The binder covers a surface built from strands, short stretches of helix and loops, where arginines and histidines lie beside leucines and a tryptophan. This surface belongs to an NlpC/P60 family protein from Pedomonas, possibly represented here by a single domain. The binder is a nanobody, and both chains are numbered sequentially, without an antibody numbering scheme.

Target sequence: MTTRGEEIAAAARGCVGTPFRLHGRVPGRGLDCVGLVAHVGRSLGLIGHDETGYGLSGSGARLEAGLARAGLVRVNAEAGRDQAGQDQAGQVGDVLLFDLGRGLLHVAVRSEHGIIHAHRGLGRVVEHRLDEEWRAALAAVWRFPAGVPAMGERGHG

Starting nanobody: QVQLVESGGGLVQPGGSLRLSCAASGFKSSDYAMNWYRQVPGQGLEWVTSITDDDFPNYADSVKGRFTVSRDNPKSTVSLQMNSLKPEDTGVYYCMADKPTITGLRHWGQGTQVTVSS

Modelled complex:
């Protein structure tokens, strides 16, 4: 049995290796960090809203507003920690929001292994462990909604 | 001196196999993800596969099921087993080590030629 979070992570993992392109929305050809999240959400029917309408290439405030308009909800950043406090930000399938300094925000999909994201410096979508550097930059955890009806559909509510 | 040296390339017929190797020196390669890229003449670099510092692999769709990446940290090597080779796999294969810090850091090898042809 595959959980919703595992399906989200698998969809994001299907994008690993896609070149980084600012404003990219096409797996295989180019994605930016928001483009990856949008692709995952749309491909699974979790969001129906086209993120290009939000101007997500802009400021950090617009990034979070775009996540909210797409139907994601902000959750406790400590969600998913084990009792020892050693575990990860968020649950598998969550969208982690990082503050990279000077108002630069970045998003990644939480996976079973770590995070999957379009990494500007490395020039592609990658999957790697959520190490201490990335964890220190974590600013928020966002979660995909249960599902958004397409026009005329009421699938998995 | 940081070095990545690829080997194992050559000429092979369609359907054949090759095993590429990449030897790292001059840095602590066990802390890095190790990657294979390839360049078809007249095109940019195409990502082929990666393996994380903790042995977690990812593959491009075009090679999944045919190629297998592995690493041997005590020997500071990464290998790419390429099976069921096709003419479209022809290219110069580059080894690349990167560290997925916030800014990123990459080291590149010089490449080894793989030619799949009758």

Initially, the nanobody's N35, Y37 and D98 converge on target R124. CDR2 meets target H113, E127 and R129, while CDR3 runs from target L122 to W134. Every statement about binding rests on a predicted interface, with no structure or outcome measured. Each candidate is made from, and compared with, the best design so far, called the template.

## Candidate 1: P100→S, T101→A, R106→I

Three CDR3 residues change together. P100 rests against target H128 and forms a backbone hydrogen bond to W134, the backbone of T101 bonds to target H119, and R106 both touches and hydrogen-bonds target L122.

The combination is expected to reduce affinity sharply. No reliable pose emerges, and the loss cannot be assigned to any one substitution.

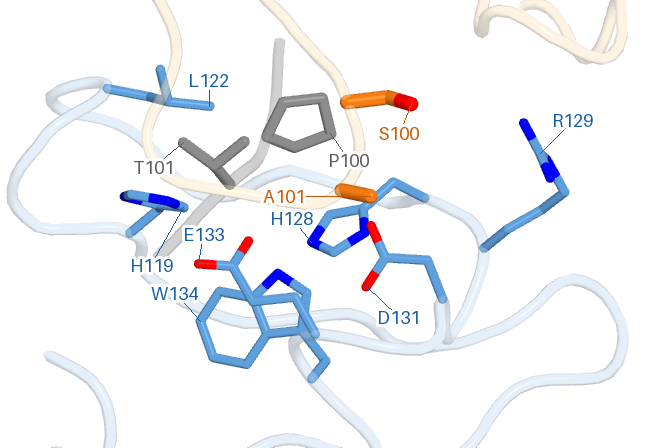
P100→S and T101→A are overlaid on the template's pose near target H119, H128 and W134, with old side chains gray, new ones orange and target residues blue. Only one of the repeated predictions is pictured each time, with dashes for its possible hydrogen bonds; a bond that most other predictions lack is treated as absent in the text.

## Candidate 2: N35→R, D54→I, G104→R

In CDR1, N35 hydrogen-bonds to target R124. In CDR2, D54 bonds to target H113 and forms a salt bridge with R129. In CDR3, G104 grazes target H119 and L122.

By the model, this candidate is far less likely to bind. Its placement is uncertain. Two added arginines and a lost acid may suit this basic surface poorly, though their effects are not separated.

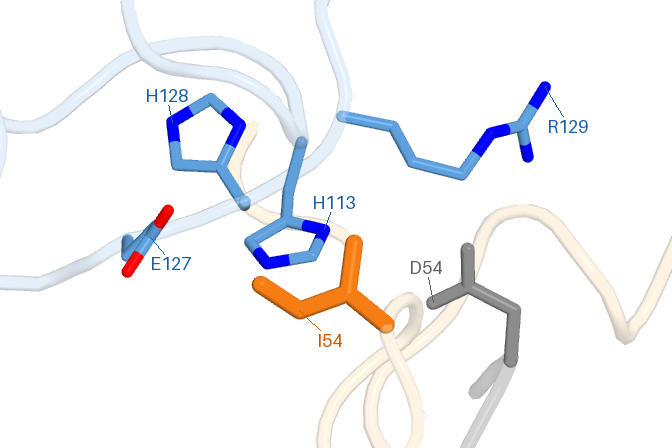
D54→I is shown with target H113, E127, H128 and R129.

## Candidate 3: D98→Y

D98 in CDR3 lies against target L122 and pairs its charge with target R124.

A large reduction in affinity is expected with tyrosine, and the complex is no longer modelled with confidence. A bulky, neutral ring cannot replace a salt bridge and may also crowd the arginine's other partners.

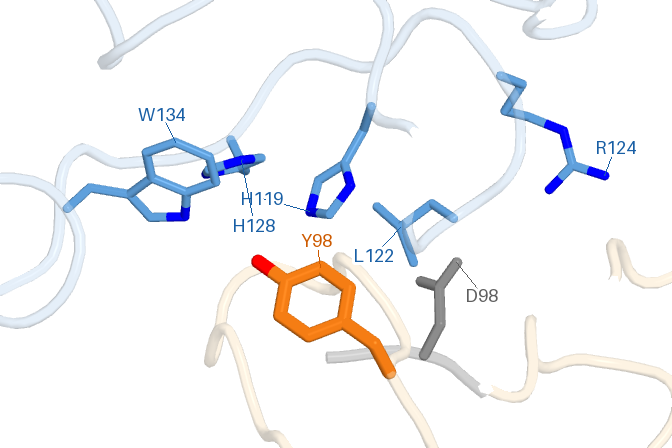
D98→Y appears beside target H119, L122 and R124.

## Candidate 4: T101→H

T101 in CDR3 holds target H119 through a backbone hydrogen bond.

Histidine makes the nanobody less likely to bind, by the model, and leaves no dependable pose. The small, branched threonine may help set the backbone in position for that bond.

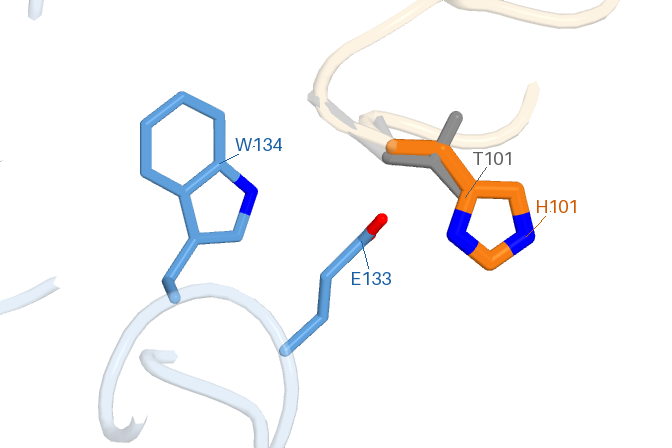
T101→H is drawn with target E133 and W134.

## Candidate 5: P100→N

Asparagine replaces the CDR3 proline that contacts target H128 and bonds through its backbone to W134.

The substitution is expected to reduce affinity. The new contacts cannot be read reliably, but removing proline's ring plausibly loosens a loop that benefits from being held in shape.

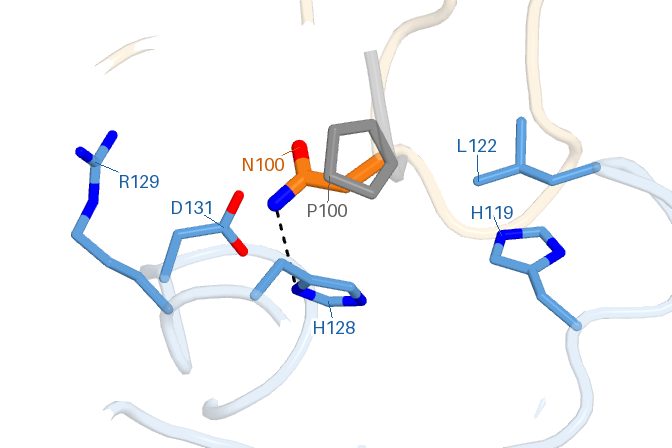
P100→N is shown among target H119, L122, H128 and R129.

## Candidate 6: G104→N

G104 in CDR3 makes only glancing contact with target H119 and L122.

With asparagine here, the model finds binding much less likely and settles on no clear pose. There may be little room for a side chain, or the loop may need a turn that glycine makes easily.

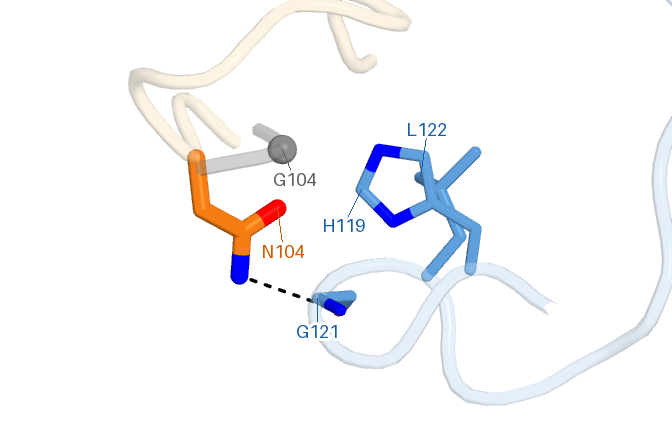
G104→N lies near target H119, G121 and L122.

## Candidate 7: I102→P

I102 in CDR3 nestles against target L100, E133 and W134, with backbone hydrogen bonds to H119 and E133.

Proline is expected to reduce affinity greatly. No trustworthy pose remains. Its compact ring probably bends the loop and cannot reach as far into this largely nonpolar patch.

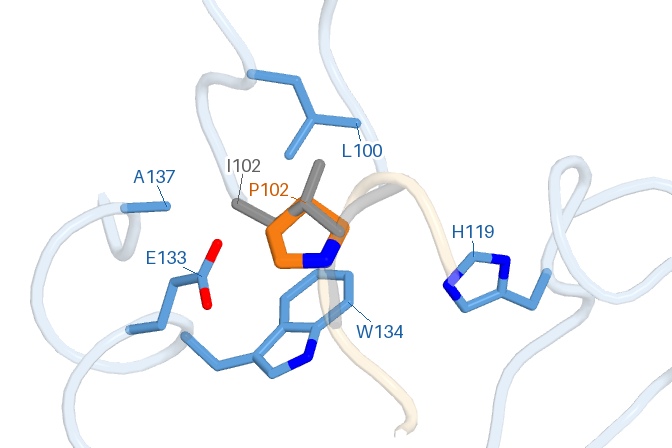
I102→P is shown with target L100, H119, E133 and W134.

## Candidate 8: I102→F

Phenylalanine replaces the same isoleucine, which sits against target L100, E133 and W134.

This substitution is expected to enhance affinity, and the candidate becomes the template. F102 keeps those three neighbours and also reaches target A137, although both backbone hydrogen bonds disappear. Broader nonpolar contact from the aromatic ring appears to outweigh their loss.

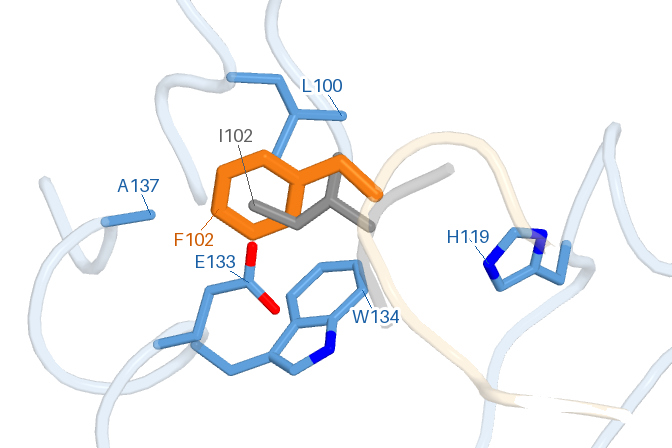
I102→F is drawn among target L100, E133, W134 and A137.

## Candidate 9: P100→Y

In the new template, P100 still touches target H128 and bonds to W134.

The tyrosine candidate is less likely to bind, by the model. Y100 retains both interactions and adds contact with target L122 and V126, so the contacts do not explain the decline. As with asparagine, the cost may be the loss of proline's restraint on the loop.

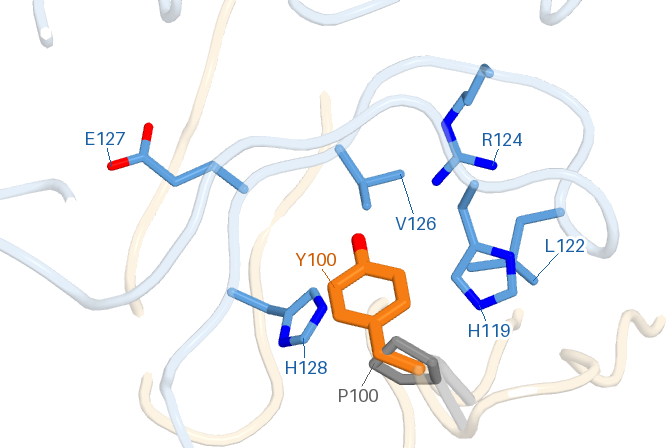
P100→Y appears with target L122, V126 and H128.

## Candidate 10: D98→E, P100→Y, F102→I

Within CDR3, D98 meets target L122 and R124, P100 meets target H128 and W134, and F102 covers the patch around target L100 and A137.

Together the substitutions are expected to reduce affinity. E98 preserves the salt bridge, Y100 again reaches target L122 and V126, and I102 gives up target A137 while regaining a backbone bond to H119. Elsewhere, binder S50 gains a hydrogen bond to target R124, binder R106 approaches that like charge, and binder D54 loses its hold on target R129. The result fits the earlier preferences for proline and phenylalanine, leaving the effect of glutamate unresolved.

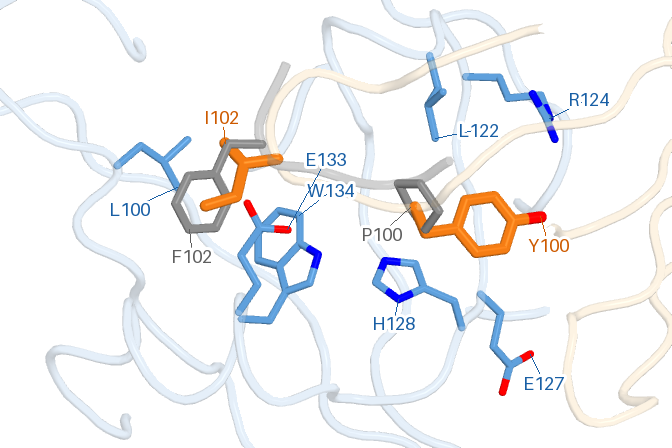
F102→I and P100→Y are shown with target L100, L122, H128 and W134.

## Candidate 11: D54→A

D54 in CDR2 lies against target R129 and forms a salt bridge with it.

By the model, alanine makes binding more likely, and it joins F102 in the template. A54 only brushes R129, but neighbouring D53 now settles against target H128 and R129 and hydrogen-bonds to the latter's backbone. Binder F56 loses contact with target E127. Trimming one of two adjacent acids may let the other seat more closely, repaying the lost salt bridge.

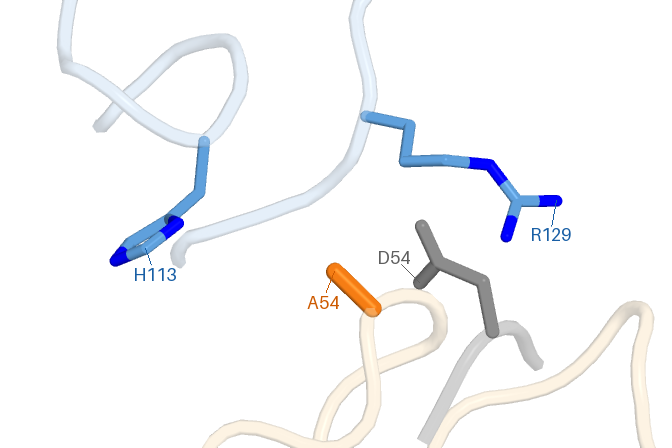
D54→A is drawn beside target H113 and R129.

## Candidate 12: P100→Y

Tyrosine is now placed in the template carrying A54, where P100 keeps its contacts with target H128 and W134.

Here the expected reduction in affinity is large. Y100 adds contact with target H119, L122 and V126, but framework W47 of the binder parts from target V16, G17 and R124. The larger ring may shift the nanobody, gaining local contact at the expense of a distant one.

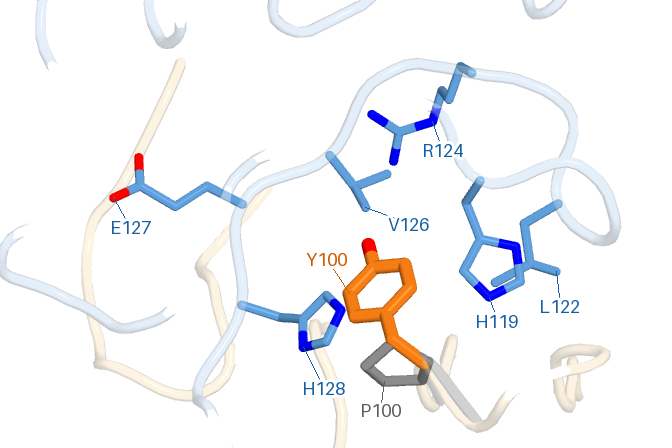
P100→Y is shown near target H119, L122, V126 and H128.

## Candidate 13: F56→Y

F56 in CDR2 leans on target R13 and H113.

Adding a hydroxyl is expected to leave affinity about unchanged, and the template keeps phenylalanine. Y56 has the same partners, suggesting that either ring serves. Among the other binder residues, A54 moves against target R129, W47 loses target R124, and R106 comes near that positive charge.

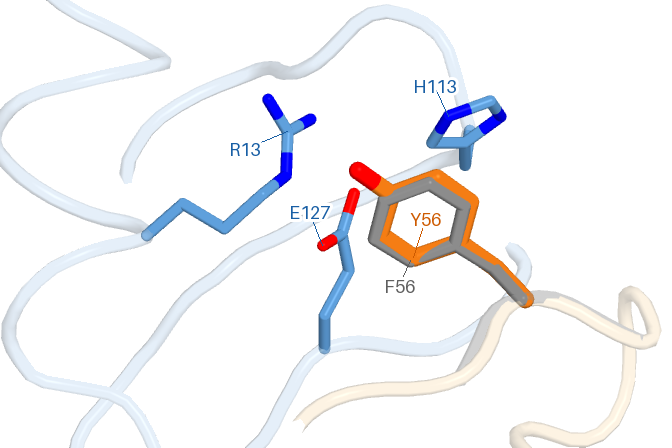
F56→Y appears with target R13, H113 and E127.

## Candidate 14: D53→E, K99→R, P100→I

D53 in CDR2 contacts target H128 and hydrogen-bonds with R129. In CDR3, K99 scarcely reaches target L122, while P100 engages target H128 and W134.

Binding becomes far less likely, by the model, and no convincing arrangement is found. Losing the proline is a plausible contributor, but the longer side chains at 53 and 99 may also matter.

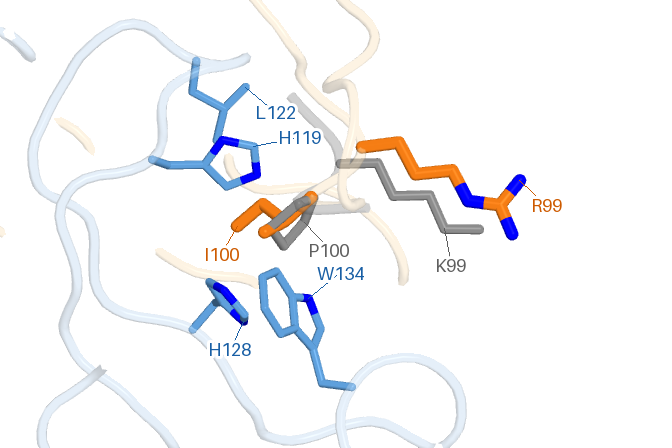
P100→I and K99→R are drawn with target H119, L122, H128 and W134.

## Candidate 15: S50→G, F56→Y, R106→K

In CDR2, S50 lightly touches target R124 and F56 rests on target R13 and H113. In CDR3, R106 lies against target L122.

The set is expected to enhance affinity, and all three substitutions are carried forward. G50 has no consistent target contact, Y56 keeps H113 but loses R13, and K106 stays on L122. Binder A54 closes against target R129. These small shifts do not clearly explain the gain. Because F56→Y alone is neutral, the benefit probably involves G50, K106 or the combination.

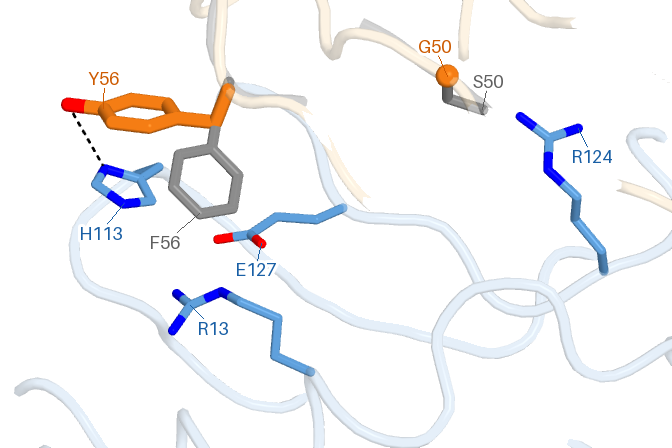
F56→Y and S50→G are shown with target R13, H113, R124 and E127.

## What the target favors

Candidate 15 is the best design overall, carrying S50→G, D54→A, F56→Y, I102→F and R106→K. By the model, it is far more likely to bind than the starting nanobody, and its interface is predicted with confidence.

Final nanobody: QVQLVESGGGLVQPGGSLRLSCAASGFKSSDYAMNWYRQVPGQGLEWVTGITDADYPNYADSVKGRFTVSRDNPKSTVSLQMNSLKPEDTGVYYCMADKPTFTGLKHWGQGTQVTVSS

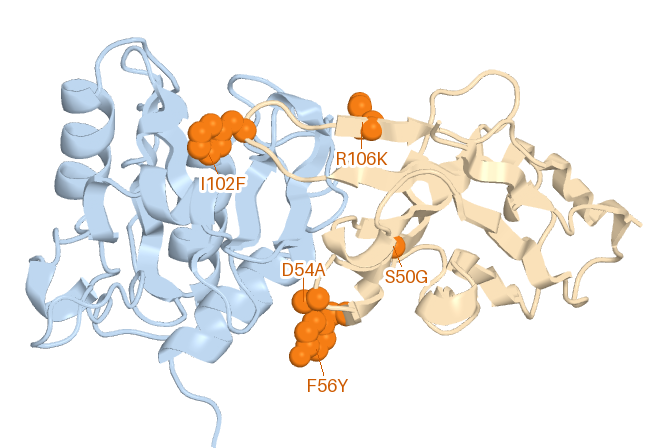
The final complex has the target in pale blue and the binder in pale orange, with side chains that differ from the start as orange spheres.

The predictions favor a binder that surrounds target R124 with an acid at position 98 and hydrogen-bonding side chains at 35 and 37, with W47 alongside. They favor phenylalanine at 102 against target L100, W134 and A137, presented by a CDR3 that retains P100, T101 and G104.

Facing target R129, the preferred pair is aspartate at binder position 53 and a small, neutral alanine at 54. Either phenylalanine or tyrosine at 56 suits target H113, while glycine at 50 and lysine at 106 are supported only together with Y56.

The changes to avoid, by these predictions, are replacing the acid at 98 with a neutral ring, putting proline at 102, enlarging 101 or 104, and giving up the proline at 100, even for a residue that touches more of the target.